Side-chain recognition between a nanobody and a putative transcriptional regulator

The target is a putative transcriptional regulator, or one domain of it: MSEMSENGRCEDLVADCRLRAATDLFAHTWDPVVLAALRPGPRRRHELRVVIGGMSDKVLTEALRRLGSHGLVARRPVAQAPTRIEYALTALGESLVDGPMRALGDWITEHGDELLDGQDNPAETRHRPTTV

The starting design is a nanobody (VHH), numbered sequentially along its chain: QVQLVESGGGLVQAGGSLRLSCAASGFLFFVFIMGWYRQAPGKQRELVAAINPGGDAAYADFVKGRFTISRGNAKNTVYLQMNSLSVEDTAVYYCATLDNFDIDNNEAYYWGQGTQVTVSS

All structures and outcomes here are computer predictions, not measurements.

The nanobody lays CDR1 across a helical, largely nonpolar surface. Its Leu28 meets target Met101 and Leu104, its Phe30 and Val31 cover target Pro32 and Val33, and its Gly26 backbone hydrogen-bonds to target Thr109. CDR2 follows target Val50 to Ile52, while CDR3 reaches target Pro40, Arg43 and Val50. Each step makes two mutations in the template, the best binder so far.

Step 1. Phe27Asn with Asn52Val is predicted to be strongly affinity-reducing. In the template, binder Phe27 only grazes the target, whereas binder Asn52 hydrogen-bonds to the backbone of target Val50. The variant cannot be placed reliably. Valine's inability to make that bond is a plausible cause, though either mutation may contribute.

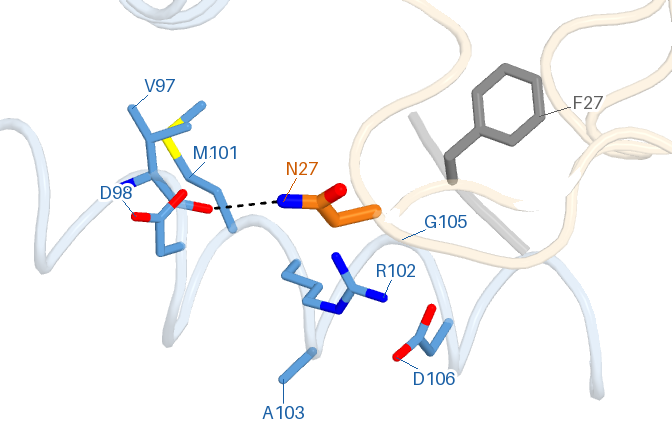
Phe27Asn near target Arg102, Gly105 and Asp106, with the old side chain gray, the new one orange and target residues blue. Each close-up shows one of several predicted models, with close polar atoms joined by dashes; the description keeps to bonds found in a majority of the models.

Step 2. For Val31Ala with Phe101Leu, the computed effect is very unfavorable for binding. Binder Val31 ordinarily rests against target Pro32, Val33 and Ala36, and binder Phe101 against target Val50. Trimming both may remove too much nonpolar surface, but no dependable pose emerges to show which matters.

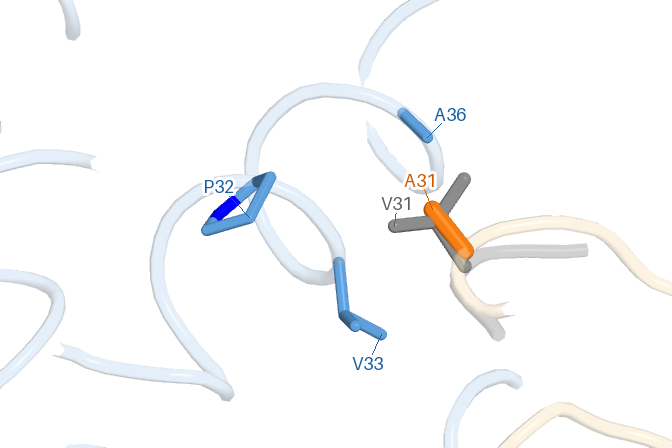
Val31Ala beside target Pro32, Val33 and Ala36.

Step 3. With Val31Gly and Pro53Ile, the modelled association seems to deteriorate. Glycine gives up the valine's packing, and isoleucine keeps the proline's contact with target Ile52 but not with target Val33. The binder shifts, and its Leu28 leaves target Leu104. New contacts, including a salt bridge from binder Asp99 to target Arg43, apparently do not compensate.

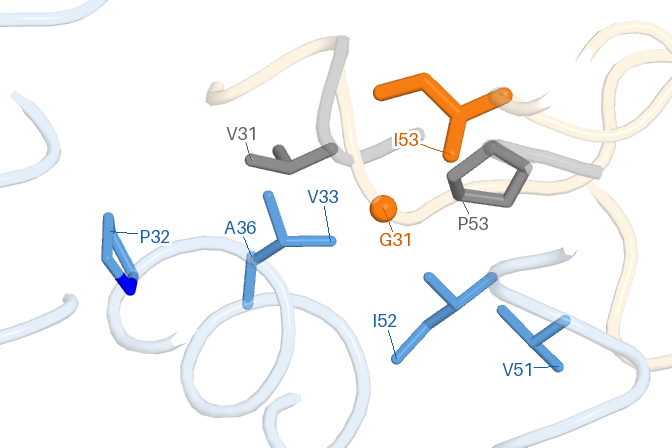
Pro53Ile and Val31Gly among target Pro32, Val33, Ala36, Val51 and Ile52.

Step 4. Pro53Phe with Asn100Asp is predicted to be affinity-reducing. The phenylalanine reaches target Trp30, but the aspartate loses the asparagine's hydrogen bond to target Arg43. The pose moves, separating binder Leu28 from target Leu104 and binder Val31 from target Val33, so a local gain comes with losses elsewhere.

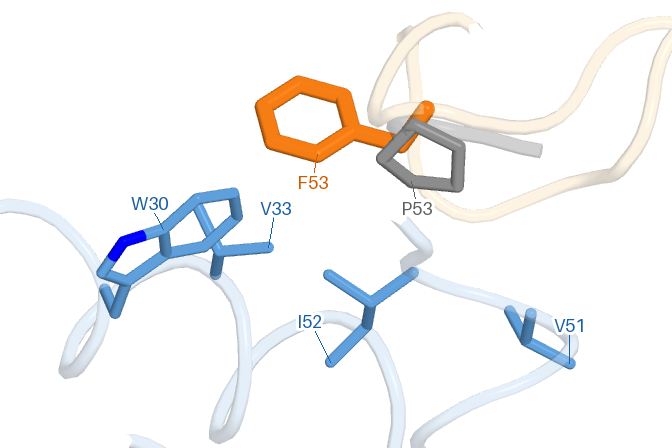
Pro53Phe beside target Trp30, Val33, Val51 and Ile52.

Step 5. The expected effect of Phe27Ser with Asp56Thr is highly unfavorable for binding. Both original residues merely brush the target, so their contacts do not explain why the variant lacks a credible pose. Binder Phe27 may support the shape of CDR1.

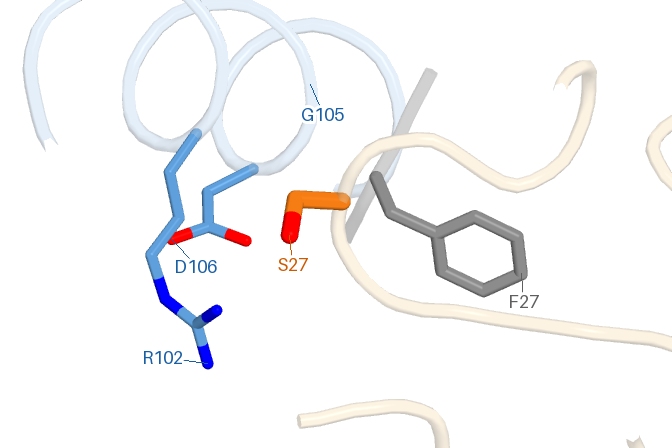
Phe27Ser near target Arg102, Gly105 and Asp106.

Step 6. With Gly26Lys and Pro53Trp, predicted binding seems to weaken. Binder Gly26 approaches target Thr109 through its backbone, and binder Pro53 fits against target Val33 and Ile52. Large side chains may be hard to accommodate at either site, although the variant's placement is too uncertain to tell.

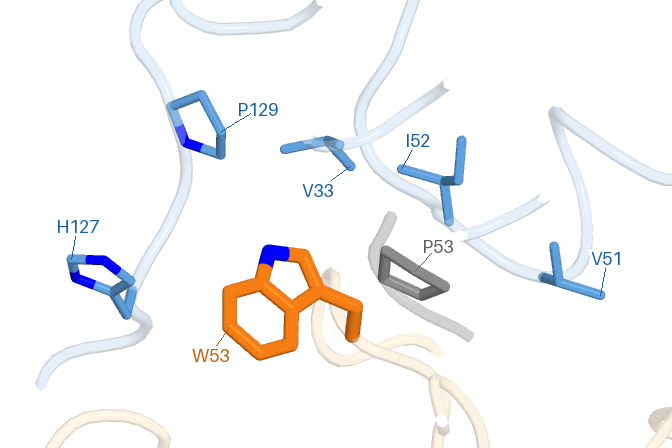
Pro53Trp with target Val33, Val51, Ile52, His127 and Pro129.

Step 7. Val31Ala with Pro53Ile is computed to be sharply affinity-reducing. Both original side chains contact target Val33, and the variant has no trustworthy pose. Proline also restrains the backbone, so its loss may loosen CDR2.

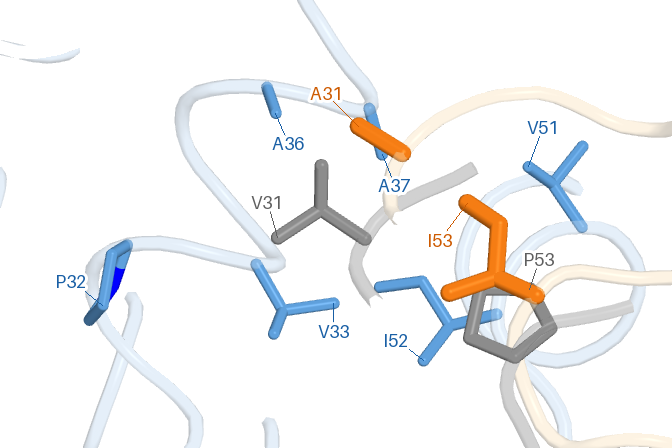
Pro53Ile and Val31Ala among target Pro32, Val33, Ala36 and Ile52.

Step 8. For Gly26Tyr with Asp56Asn, the predicted effect is very unfavorable for binding. Binder Asp56 only skims target Gly53 and Gly54, while binder Gly26 bonds to target Thr109. A ring might crowd that backbone contact, but there is no reliable structure to confirm it.

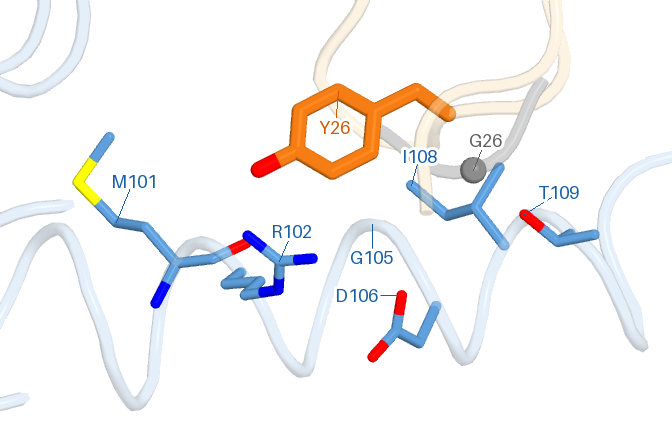
Gly26Tyr, laid onto the template's pose, near target Gly105, Ile108 and Thr109.

Step 9. With Phe32Tyr and Ile33Val, the modelled association seems to improve. Binder Phe32 has no persistent contact, whereas tyrosine settles against target Ala36. The shorter valine touches target Val51 more lightly than isoleucine does. The new packing may account for the gain, though the mutations are not separated. Both enter the template.

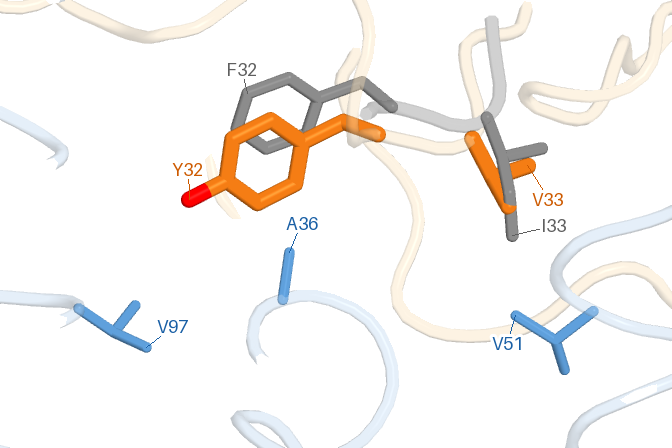
Ile33Val and Phe32Tyr with target Ala36, Val51 and Val97.

Step 10. Phe27Asp with Pro53Phe is predicted to be strongly affinity-reducing. The aspartate forms a salt bridge with target Arg102, and the phenylalanine a backbone hydrogen bond with target Val51. However, the binder moves: its Phe30 trades target Pro32 and Val33 for Ala36 and Val97, and its Leu28 loses target Leu104. The original nonpolar fit appears to be worth more.

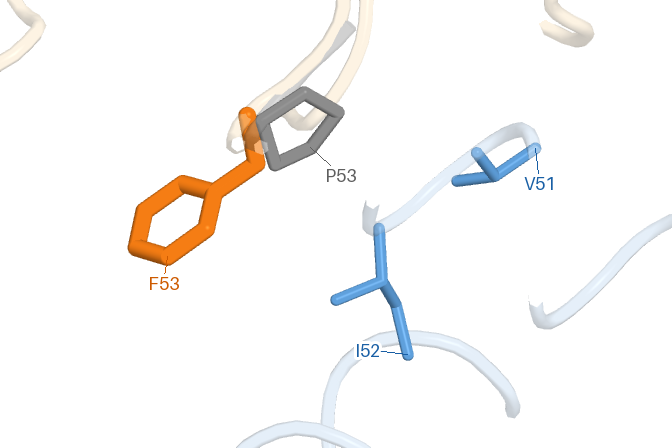
Pro53Phe beside target Val51 and Ile52, with the old binder laid onto the new pose.

Step 11. The computed effect of Tyr109Glu with Tyr110Trp is favorable for binding. Binder position 109 exchanges packing against target Pro40 for a salt bridge with target Arg39, which binder Tyr32 now contacts too. The tryptophan just reaches target Arg102. Pairing the arginine with an acid is the likelier source of the gain, and both mutations are carried forward.

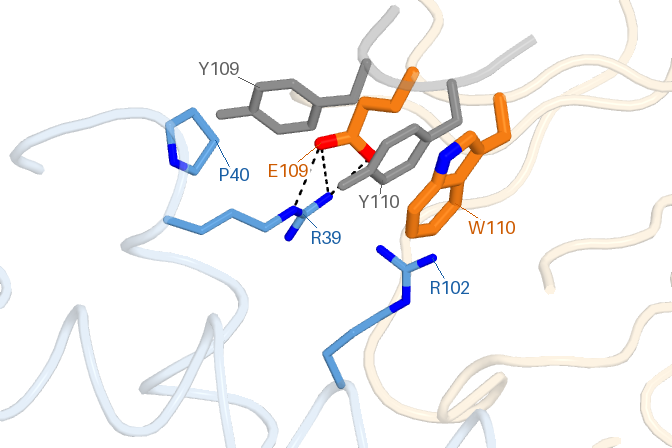
Tyr109Glu and Tyr110Trp with target Arg39, Pro40 and Arg102.

Step 12. With Tyr32Glu and Gly54Glu, the predicted association seems to deteriorate severely. The first removes the ring lying against target Arg39. The second adds bulk and charge where the binder's backbone hydrogen-bonds to that of target Ile52. Either could explain why no clear pose is found.

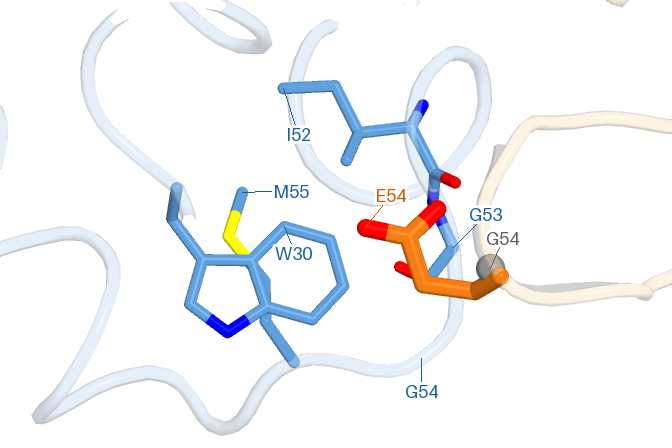
Gly54Glu, laid onto the template's pose, near target Trp30, Ile52 and Met55.

Step 13. Val31Ile with Val33Ser is expected to be markedly affinity-reducing. Local contacts do not explain this: isoleucine keeps the valine's partners, and serine still skims target Val51. Elsewhere, target Arg39 loses both the packing of binder Tyr32 and the salt bridge from binder Glu109, which suggests an indirect effect.

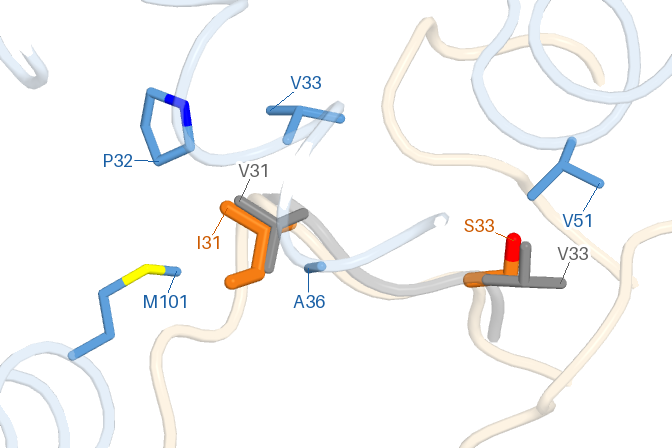
Val31Ile and Val33Ser among target Pro32, Val33, Ala36 and Val51.

Step 14. For Asp56Asn with Asp99Leu, the modelled effect is about neutral for binding. Binder position 56 stays peripheral. Leucine retains the contact with target Pro40 and the hydrogen bond to target Arg43, which uses the binder's backbone and so needs no acidic side chain. Binder Trp110 also settles against target Arg102. The template is unchanged.

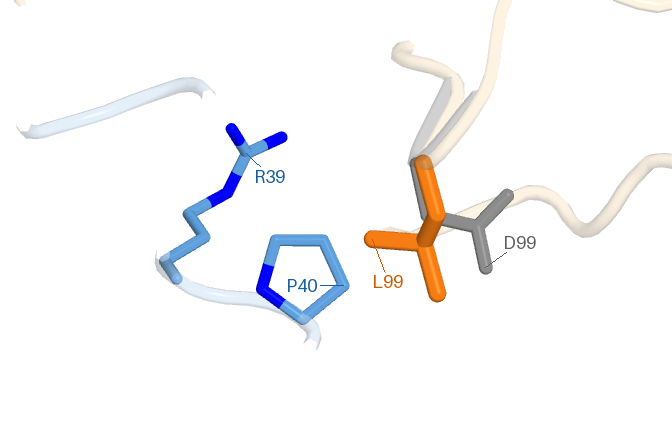
Asp99Leu beside target Arg39 and Pro40.

Step 15. With Gly54Asn and Leu98Val, computed binding seems to weaken greatly. The original residues make backbone hydrogen bonds to target Ile52 and Arg39, respectively. Losing glycine's flexibility or adding valine's branch beside the backbone could distort these bonds, but the variant's position is unresolved.

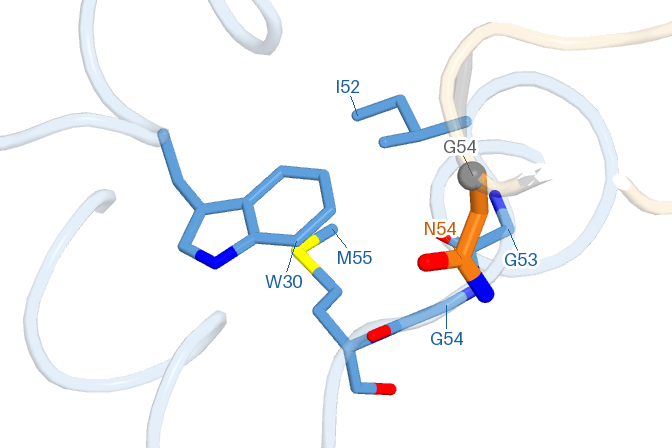
Gly54Asn, laid onto the template's pose, near target Trp30, Ile52 and Gly53.

Step 16. Pro53Ile with Gly54Phe is predicted to be strongly affinity-reducing. The binder's proline and glycine together supply packing and a backbone bond at target Ile52, and without them no convincing pose appears. The shape of this turn probably matters more than extra hydrophobic surface.

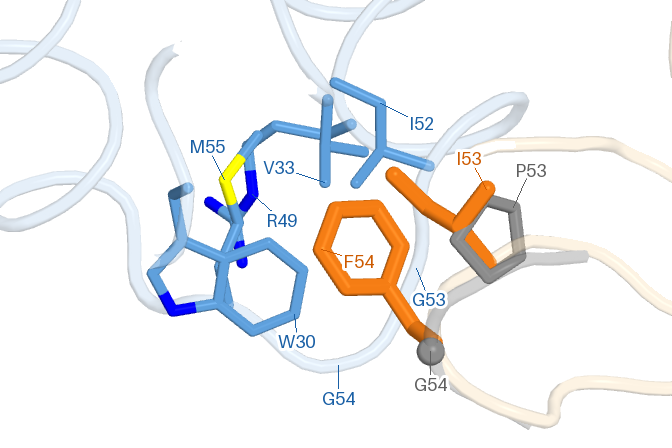
Gly54Phe and Pro53Ile, laid onto the template's pose, near target Trp30, Val33 and Ile52.

Step 17. The expected effect of Val31Ala with Asp99Glu is favorable for binding. Alanine keeps only target Val33 among the valine's partners, while binder Tyr32 regains target Ala36, perhaps using the vacated room. Glutamate preserves the contacts with target Pro40 and Arg43. The losses in steps 2 and 7 may therefore reflect the accompanying mutations or the earlier template. Both mutations are kept.

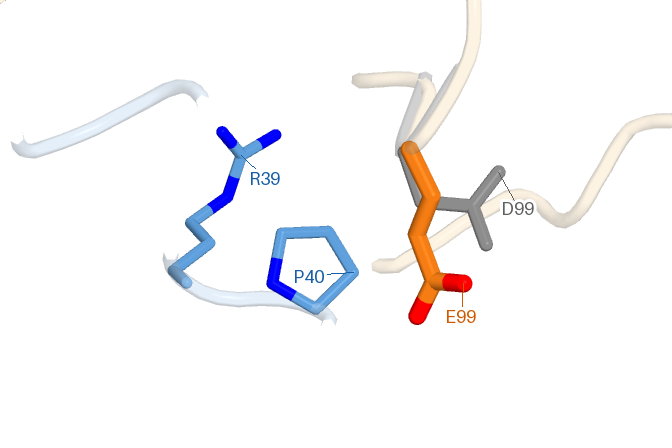
Asp99Glu beside target Arg39 and Pro40.

Step 18. With Asn52Ile and Pro53Met, the modelled association seems to deteriorate sharply. Isoleucine cannot reproduce the asparagine's hydrogen bond to target Val50, and methionine lacks proline's rigidity. Either loss may be why the variant cannot be placed with confidence.

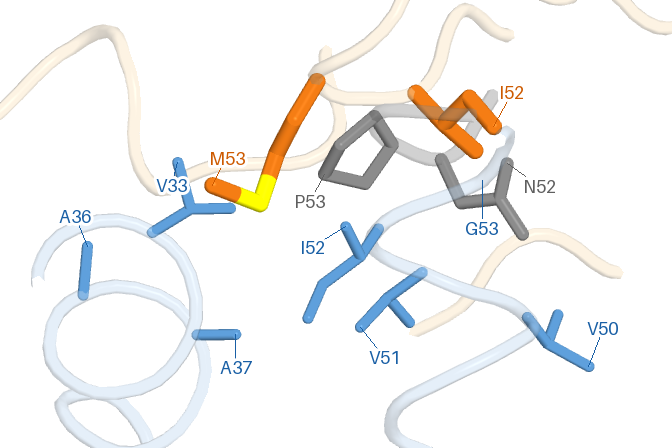
Asn52Ile and Pro53Met among target Val33, Val50, Val51 and Ile52.

The best design is that of step 17, which is predicted to bind far better than the start. It carries Val31Ala, Phe32Tyr, Ile33Val, Asp99Glu, Tyr109Glu and Tyr110Trp.

Its sequence is: QVQLVESGGGLVQAGGSLRLSCAASGFLFFAYVMGWYRQAPGKQRELVAAINPGGDAAYADFVKGRFTISRGNAKNTVYLQMNSLSVEDTAVYYCATLENFDIDNNEAEWWGQGTQVTVSS

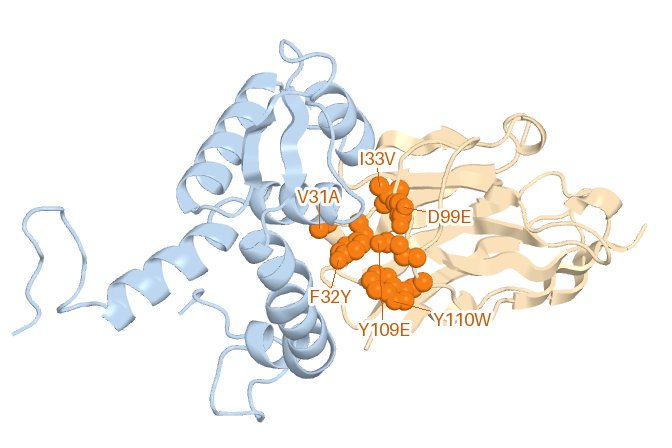
The final complex, with the target pale blue, the binder pale orange and side chains that differ from the start as orange spheres.

Against this target, the predictions favor nonpolar packing supported by backbone hydrogen bonds. In the confidently modelled final interface, binder Leu28 covers target Met101, Leu104 and Gly105, binder Phe30 covers target Pro32 and Val33, and binder Phe101 meets target Val50. Small nonpolar residues serve at binder positions 31 and 33. Along target Val50 to Ile52, the favored binder motif is Asn52, Pro53 and Gly54: an amide for hydrogen bonding, a compact ring and a residue with no side chain.

The predictions also favor engaging target Arg39 with a tyrosine at binder position 32 and an acid at 109, while binder Asn100 bonds to target Arg43. Binder position 99 accepts either an acid or leucine. Because mutations always come in pairs, the cautions are inferences: avoid replacing the binder's Asn52, Pro53 or Gly54, enlarging its Gly26, making its Phe27 small and polar, or gaining a salt bridge at the expense of CDR1's nonpolar fit.